# Editing a minibinder against an Aeromonas head-tail connector protein

The target is a head-tail connector protein from Aeromonas, or possibly one domain of it.

Target sequence: MFYKVIEKEDVGSTIIPNDLIQDHVRNYDQTDEALMDQYRDAAINFAERCMNRSIGPTKIHASFSRYKARFVVPMGEVKSIDSITAYRDGVEIEVTNFRFNSVSDEVILNSEYSDCEDFHVIANVGWTAFEVPKSVIQGILQLITTFYEQREDQSFGVTGVEIPFSHRYLFDRWHIPAR

Starting binder: SEERLRELGRQFLDIFLEGQEKYGYSKEEALQKLKEAYDEIKNPILKRIIKFMIEELEEKIKNQ

Predicted complex (target, then binder):
Amino acid sequence: MFYKVIEKEDVGSTIIPNDLIQDHVRNYDQTDEALMDQYRDAAINFAERCMNRSIGPTKIHASFSRYKARFVVPMGEVKSIDSITAYRDGVEIEVTNFRFNSVSDEVILNSEYSDCEDFHVIANVGWTAFEVPKSVIQGILQLITTFYEQREDQSFGVTGVEIPFSHRYLFDRWHIPAR
Amino acid sequence: SEERLRELGRQFLDIFLEGQEKYGYSKEEALQKLKEAYDEIKNPILKRIIKFMIEELEEKIKNQ
């Protein structure tokens, strides 16, 4: 199964506001807001990949080629499924006879679709800002603090170099299939 | 410091393994995913943290 993000609400400033970062970063005398945004984004994206969960309301498009009697919707917590479509004899059909298990984030397809292929799922997933666990917020904040420390600490052999955060595009381009 | 990066590696490894277990992946499969992420990521701090996650998971697998 493959998926991509259609749209995502940015909740980063809500869960990790600038003043919270400023309170945790020692020697915070000159803060570039653009750099702070980059560090926040990088830390959030890393945590999302580790958890296989979206931080912020996210609409995804997932797909798979062959009929599956059940499958896990990626990037849980799954809030709702907008649509499932498939192809029968080259004709697109709406898949409506399914059940959803909210404990396991699984869709259970009826066997009537066993002759279909090219399944497409549009789902709403991810934590709202208020649902993000405090332990996750703390881990993200510790990672942001570390980004600032390494900027000032030359132990990695690069003086005054900003951490290149264009890598957010690499995370966005790479689909990690759910099993 | 390196000690801080190693501690972050342990914390994020625990989070990562909990997630992998939920989706039915073995530690060996999880290790392969970390190695692929290591090859893809270009951020040097995150790359270093992933490297420590890999080392820690390799040790856990060895001690099974």
């Amino acid at each position: 199964m493959f998926y991509k993000v259609i749209e995502k609400e940015d909740v980063g400033s809500t869960i990790i506001p600038n003043d919270l970062i400023q309170d945790h970063v020692r020697n915070y005398d000159q803060t570039d807001e653009a750099l702070m945004d980059q560090y926040r984004d990088a830390a959030i994206n890393f945590a999302e990949r580790c958890m296989n969960r979206s931080i912020g309301p996210t609409k995804i498009h997932a797909s798979f080629s062959r009929y599956k009697a059940r499958f896990v919707v990626p990037m849980g917590e799954v809030k709702s499924i907008d649509s499932i479509t498939a192809y029968r004899d080259g004709v697109e059909i709406e898949v409506t006879n399914f059940r959803f298990n909210s404990v396991s984030d699984e869709v259970i397809l009826n066997s009537e679709y066993s002759d279909c292929e090219d399944f497409h799922v549009i789902a709403n997933v991810g934590w709202t800002a208020f649902e993000v666990p405090k332990s996750v917020i703390q881990g993200i904040l510790q990672l942001i603090t570390t980004f600032y420390e390494q900027r000032e600490d030359q132990s990695f052999g690069v003086t005054g170099v900003e951490i290149p955060f264009s890598h957010r595009y690499l995370f966005d381009r790479w689909h990690i299939p759910a099993r | 410091s390196e000690e801080r990066l190693r501690e972050l590696g342990r914390q994020f490894l625990d989070i990562f393994l909990e997630g992998q277990e939920k989706y039915g992946y073995s530690k060996e499969e999880a290790l392969q995913k970390l190695k692929e992420a290591y090859d893809e990521i270009k951020n040097p701090i995150l790359k270093r943290i992933i490297k420590f996650m890999i080392e820690e998971l390799e040790e856990k697998i060895k001690n099974q």

All structures and binding effects described here are computed, not measured in a lab.

## L8Y

L8Y, placed in the starting design, shifts predicted binding sharply for the worse. Leu8, in the binder's first helix, rests against Gln142, Leu143 and Thr146 on a target helix. Tyrosine keeps Gln142 and adds a hydrogen bond to Thr146, but loses the hydrophobic contact with Leu143. Its ring may be too bulky for the spot. The starting design remains the current lead.

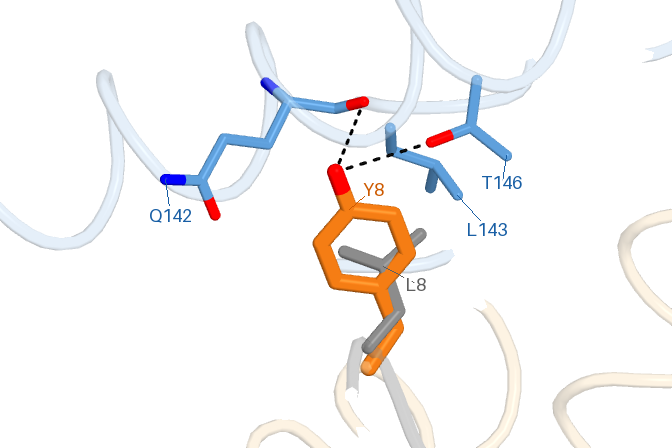
L8Y beside the target's Gln142, Leu143 and Thr146, with the old side chain in gray, the new one in orange and target residues in blue. Dashes in these pictures mark polar contacts in a single prediction; the text counts only contacts that most of the models share.

## R4H and F12Y

Following R4H and F12Y, the binder is predicted to hold the target about as strongly as before. Both sit in the first helix. His4 keeps arginine's hydrogen bond to the target's Thr146 but gives up its salt bridge with Glu149.

The binder's Phe12 nestles among the target's Phe46, Ala47, Cys50, Gly139 and Leu143. Tyrosine preserves the Phe46, Ala47 and Cys50 contacts and hydrogen-bonds to the Gly139 backbone, though neither it nor the binder's Leu8 now reaches Leu143. The edits could be individually harmless or could offset each other. Neither is kept.

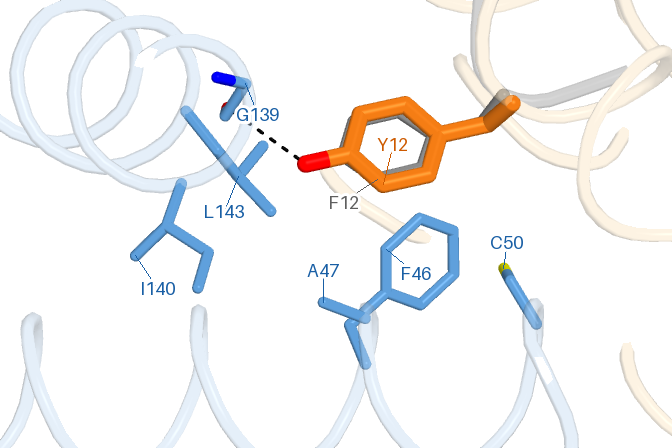
F12Y among the target's Phe46, Ala47, Cys50, Gly139 and Leu143.

## F12M and K42Q

Following F12M and K42Q, the target is expected to be bound far worse than by the current lead. Of the target residues around the old phenylalanine, Met12 reaches only Phe46 and Cys50. In the loop before the binder's third helix, Gln42 loses lysine's contact with the target's His167, and the binder as a whole shifts. A flexible chain plausibly fills the pocket less well than a ring, but the pair leaves the blame unassigned.

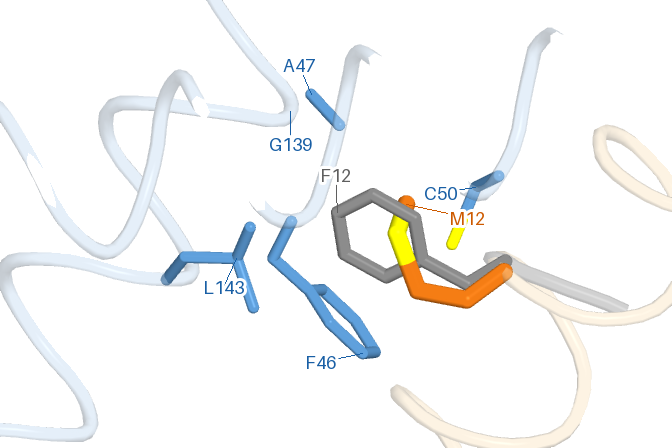
F12M with the target's Phe46, Ala47, Cys50, Gly139 and Leu143.

## E40F and I50R

For E40F with I50R, predicted binding is much lower. Glu40, in the binder's second helix, only grazes the target's Leu170, while Ile50, in the third, leans on the target's Phe46. The variant has no reliable modelled placement, so its new contacts are unknown. Putting a charge into a hydrophobic contact could be costly, though the phenylalanine may also contribute.

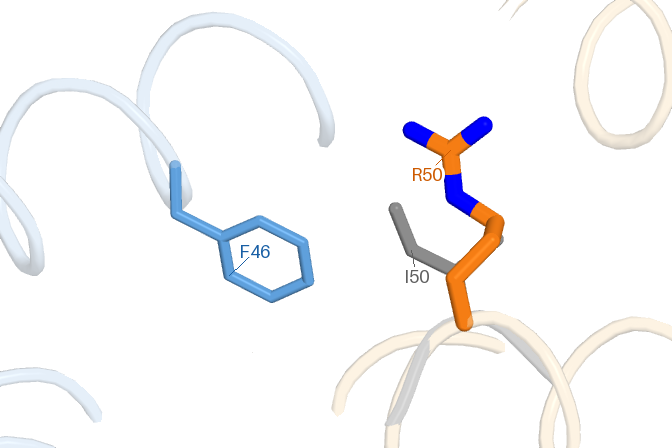
I50R near the target's Phe46, with the variant overlaid on the current lead's pose.

## F16W and Y25F

Given F16W and Y25F, the model expects diminished binding. In the binder's first helix, Trp16 keeps phenylalanine's contact with the target's Cys50 and extends to Trp174. In the following loop, removing the hydroxyl from Tyr25 changes its target partner from Arg179 to Pro177. These contacts don't explain the decline, and both edits are dropped.

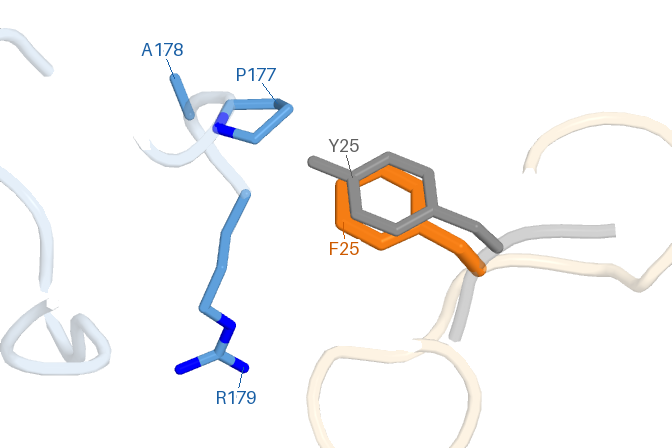
Y25F beside the target's Pro177, Ala178 and Arg179.

## L46P

L46P moves predicted binding in an unfavorable direction. Leu46, in the binder's third helix, lies against a hydrophobic cluster formed by the target's Phe46, Leu143 and Phe147. Proline holds on to Phe46 and meets Phe165, but loses Leu143 and Phe147 as the binder repositions. It has less reach than leucine and lacks a backbone amide hydrogen, so both poorer packing and a disturbed helix are plausible causes.

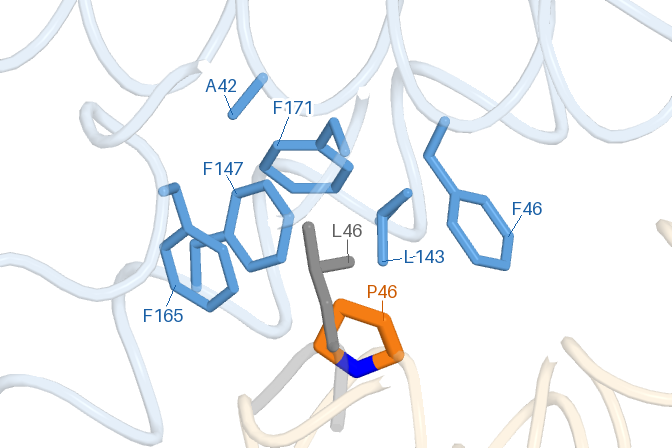
L46P with the target's Phe46, Leu143, Phe147 and Phe165.

## F12L

Following F12L, the binder is predicted to bind much more weakly. Leucine touches only the target's Phe46, abandoning Ala47, Cys50, Gly139 and Leu143. Contacts appear elsewhere, including hydrogen bonds from the binder's Tyr25 to the target's Pro177 backbone and from the binder's Lys42 to the target's Tyr169, but they don't compensate.

This lone edit isolates position 12. Together with the tyrosine and methionine variants, it suggests that the pocket needs the breadth of an aromatic ring as well as hydrophobicity.

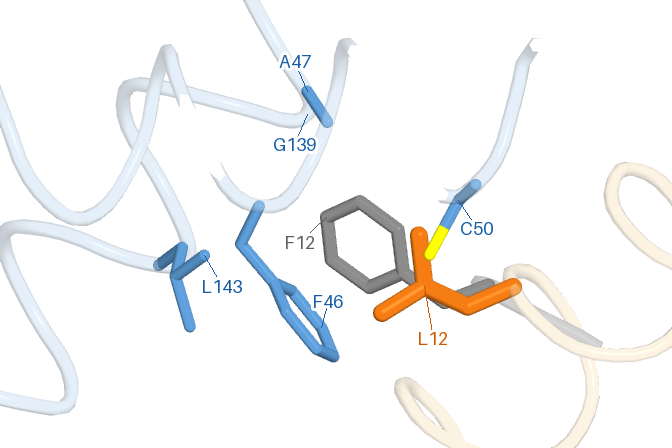
F12L among the target's Phe46, Ala47, Cys50, Gly139 and Leu143.

## Y23Q and I45W

With Y23Q and I45W, the target should be bound far less well than by the current lead, according to the model. Tyr23, at the end of the binder's first helix, lies against the target's Asn52 and Val72, whereas glutamine merely brushes Val72. In the third helix, Trp45 keeps isoleucine's contact with the target's Gln150 but exchanges Phe147 and Ile163 for Phe156, Val158 and Phe165.

The binder moves, picking up the target's Val136 and Trp174. Meanwhile its Phe12 loses the target's Cys50, and its Gly24 loses a backbone hydrogen bond to the target's Arg179. Added bulk at 45 or the missing ring at 23 could be responsible.

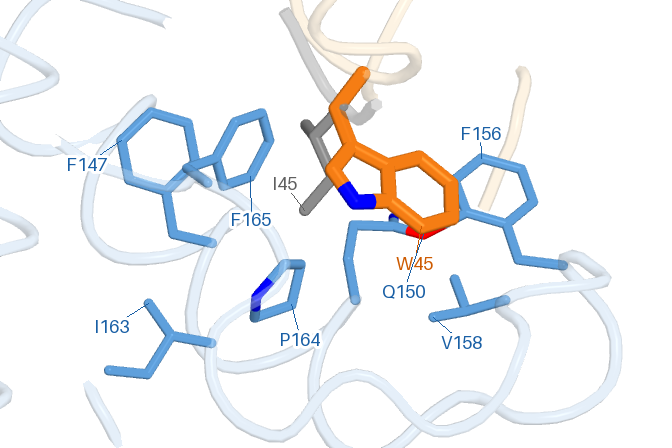
I45W with the target's Phe147, Gln150, Phe156, Val158, Ile163 and Phe165.

## F12M and I45H

For F12M with I45H, computed binding is far lower. The model cannot settle on a placement, so there are no new contacts to compare. The pair removes the ring from the pocket by the target's Cys50 and puts a polar side chain where isoleucine met the target's Phe147 and Ile163. Methionine at 12 has now appeared in two poor variants, which casts suspicion on it without clearing histidine.

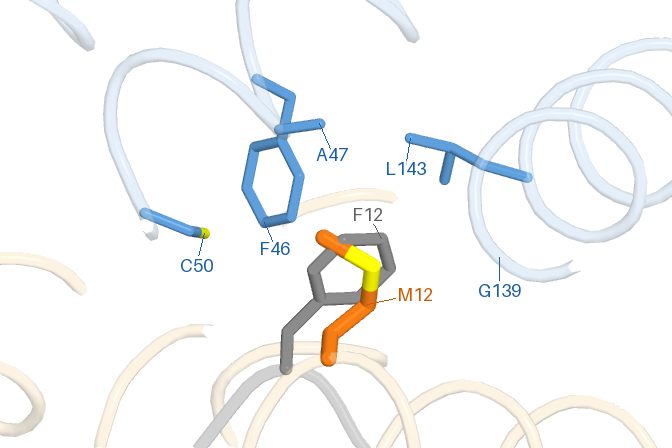
F12M with the target's Phe46, Ala47, Cys50, Gly139 and Leu143.

## L8F

Given L8F, the model expects greatly diminished binding. Phenylalanine keeps leucine's contacts with the target's Gln142 and Leu143 but loses Thr146. Tyrosine here lost a different contact and fared similarly, so neither its hydroxyl nor any one missing partner explains both results. More likely, a rigid ring fits this stretch of target helix less well than leucine does.

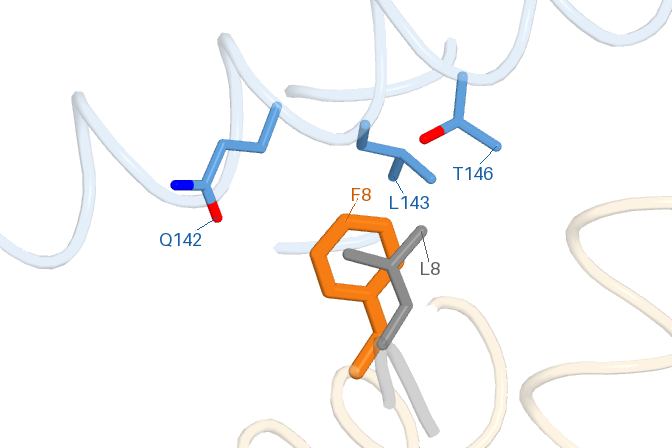
L8F beside the target's Gln142, Leu143 and Thr146.

## A37W and I49V

A37W and I49V, placed in the current lead, shift predicted binding favorably. Ala37, in the binder's second helix, makes no lasting contact with the target. Tryptophan reaches across to the target's Phe46, Arg49 and Cys50, offering a broad face that suits both nonpolar groups and an arginine side chain. In the third helix, the smaller Val49 retains isoleucine's contact with the target's Phe46.

The gain comes even though the binder's Gly24 loses its backbone hydrogen bond to the target's Arg179. Tryptophan filling vacant space is an appealing explanation, but neither edit is tried alone. Both enter the current lead.

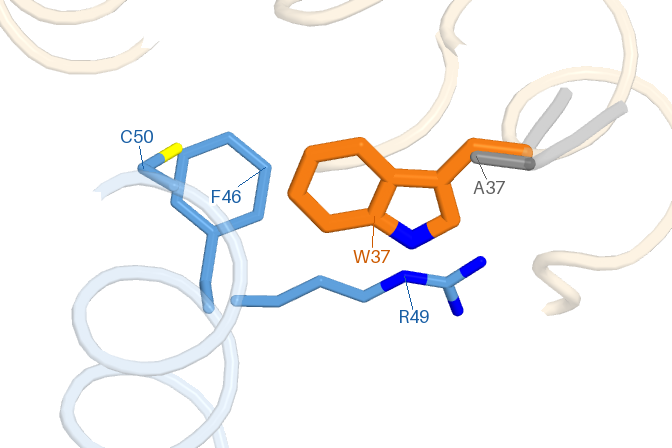
A37W against the target's Phe46, Arg49 and Cys50.

## G19A and I45V

Following G19A and I45V, the binder is predicted to bind more strongly. Gly19, in the first helix, scarcely meets the target's Met51, and alanine's methyl group turns this into a real packing contact. Alanine also favors helix formation more than glycine does.

The binder's Val45 keeps isoleucine's contacts with the target's Phe147 and Gln150 and adds Thr146. A compact nonpolar residue may sit more comfortably here than tryptophan or histidine, although each came with a second edit. The pair is carried forward.

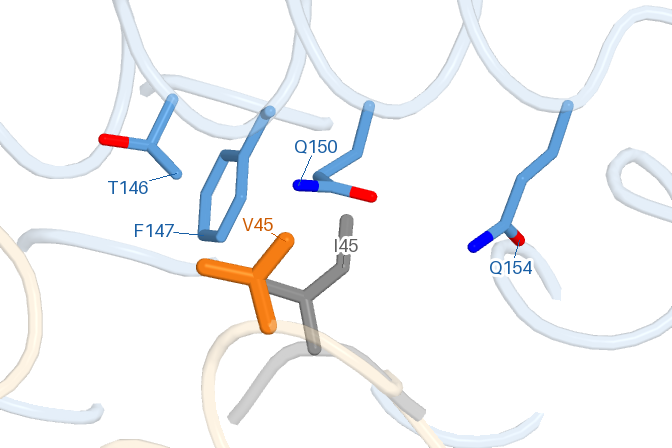
I45V beside the target's Thr146, Phe147 and Gln150.

## I15L

Following I15L, the target is expected to be bound better than by the current lead. Ile15, in the binder's first helix, touches the target's Cys50 and Met51, while leucine touches only Met51. The contacts therefore don't account for the gain. Leucine branches farther from the backbone and is more at home in a helix, which may improve the fit. I15L joins the current lead.

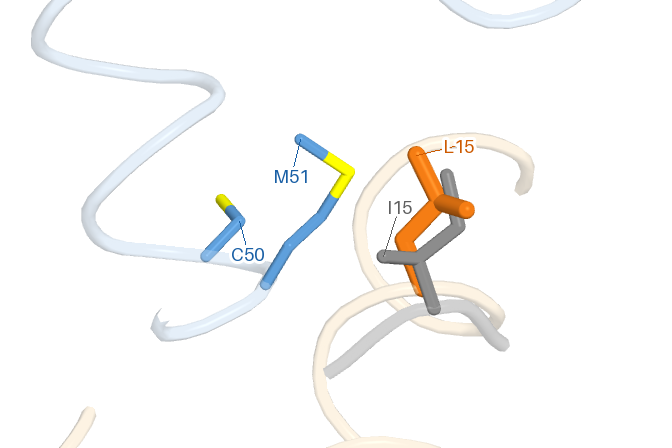
I15L next to the target's Cys50 and Met51.

## G24E and K42T

For G24E with K42T, predicted binding is roughly steady. Both are binder loop positions. In the current lead, Gly24 skims the target's Arg179 and Lys42 rests against its Glu162, and neither replacement finds a consistent partner.

Elsewhere, the binder's Pro44 gains the target's Phe156, while the binder's Tyr23, Tyr25 and Glu29 lose the target's Pro74, Ile176 and Arg179, respectively. These outlying contacts seem to carry little weight. The edits are set aside.

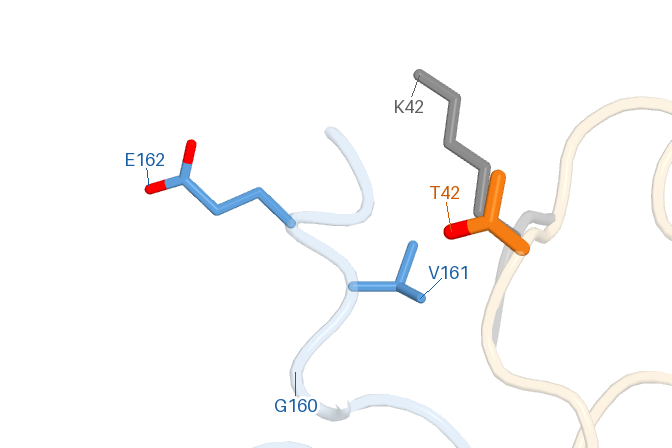
K42T near the target's Gly160, Val161 and Glu162.

## G24R

Given G24R, the model expects essentially unaltered binding. Where glycine offered no side chain, arginine forms a salt bridge with the target's Glu106. However, the binder's Glu29 loses its bridge to the target's Arg179, and the binder's Tyr25 leaves the target's Ile176. The changes may cancel, or each may matter little. Gly24 stays.

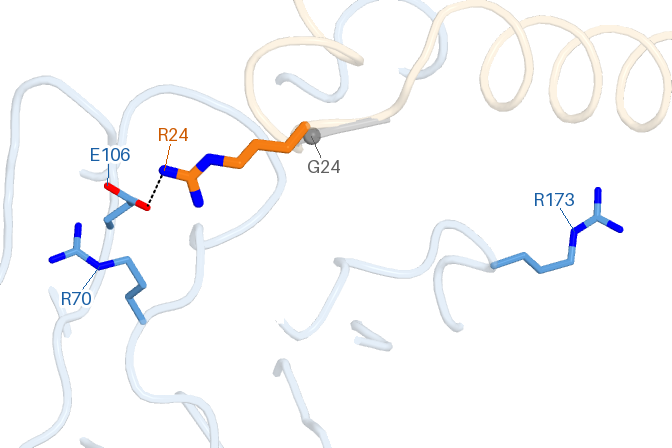
G24R with the target's Arg70, Glu106 and Arg173.

## E29R

E29R leaves predicted binding about where it was. Reversing this charge in the binder's second helix removes the salt bridge with the target's Arg179, and arginine finds no stable substitute. The binder's Tyr25 again loses the target's Ile176. The bridge appears dispensable, perhaps because water competes for charges at the edge of an interface. The current lead is unchanged.

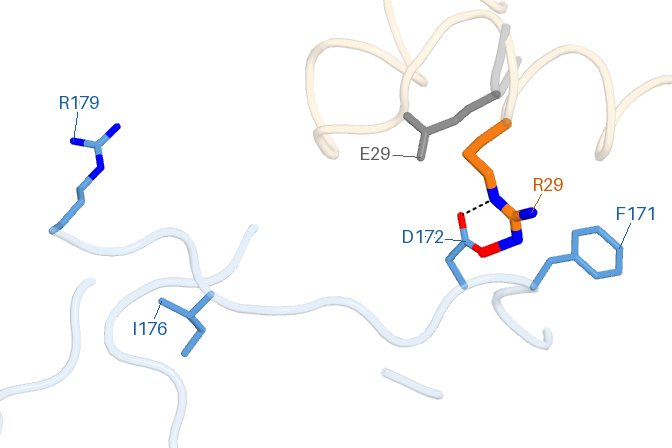
E29R near the target's Phe171, Asp172, Ile176 and Arg179.

## R4K

Following R4K, the binder is predicted to bind about as strongly as before. Lysine preserves arginine's salt bridge with the target's Glu149 and adds hydrogen bonds to Gln142, Thr145 and Thr146. Such bonds may do little more than replace those these polar groups would make with water. Arg4 is retained.

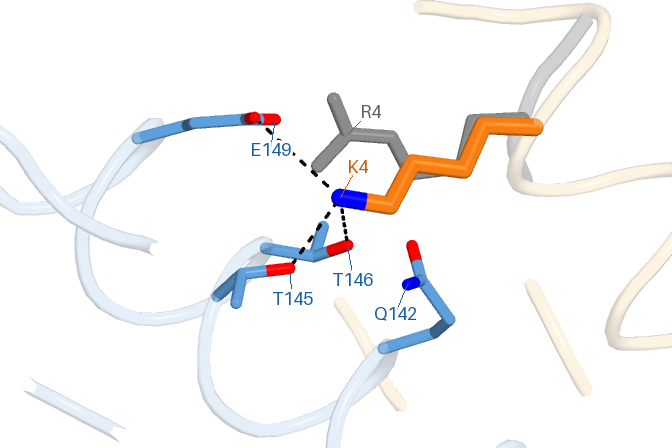
R4K beside the target's Gln142, Thr145, Thr146 and Glu149.

## K42H

With K42H, the target is expected to be bound about as well as by the current lead. Histidine gives up lysine's contact with the target's Glu162 and only brushes Pro164. As with threonine, losing that contact has no clear cost, suggesting that this loop position contributes little. The edit is not adopted.

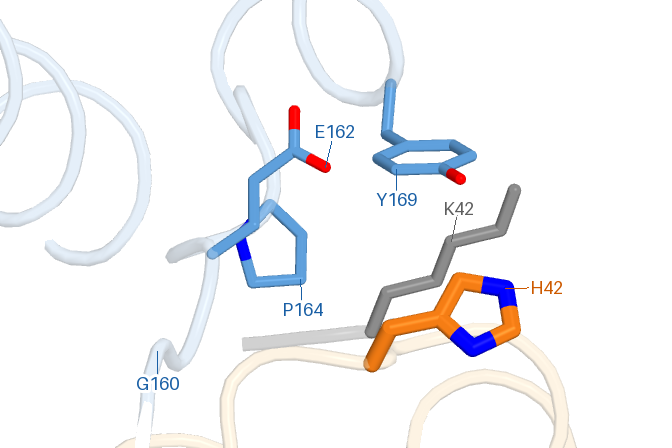
K42H near the target's Glu162, Pro164 and Tyr169.

## The resulting design

The best design carries I15L, G19A, A37W, I45V and I49V. Its predicted binding is far better than the starting design's, and the model is confident in its interface.

Final binder: SEERLRELGRQFLDLFLEAQEKYGYSKEEALQKLKEWYDEIKNPVLKRVIKFMIEELEEKIKNQ

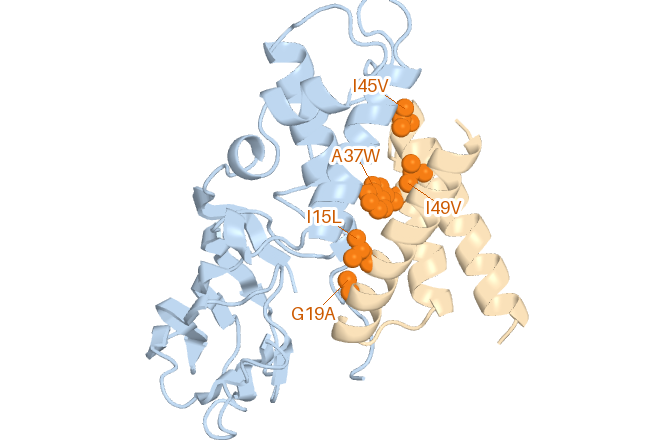
The final complex, with the target in pale blue, the binder in pale orange and side chains that differ from the start as orange spheres.

## What this target wants from a binder

The predictions favor close nonpolar packing on the target's helical surface around Phe46, Cys50, Met51, Leu143 and Phe147. At binder position 12, they favor an aromatic ring: phenylalanine, or possibly tyrosine. They prefer leucine at binder position 8, against the target's Gln142 and Leu143, and at 46, against its Phe46, Leu143 and Phe147.

Around that core, the favored binder places Leu15 and Ala19 against the target's Met51, and Trp37 across its Phe46, Arg49 and Cys50. Compact hydrophobic residues at binder positions 45, 49 and 50 complete the patch. Of the adopted edits, only I15L shows its predicted benefit alone.

The predictions disfavor rings at binder position 8, leucine or methionine at 12, and proline at 46. Tryptophan or histidine at 45, arginine at 50 and glutamine at 23 are also suspect, though, like methionine at 12, they appear only in pairs. Reworking polar contacts at binder positions 4, 24, 29 and 42 brings no clear predicted gain, so the modelled advantage seems to lie mainly in side chains shaped to fit the hydrophobic center.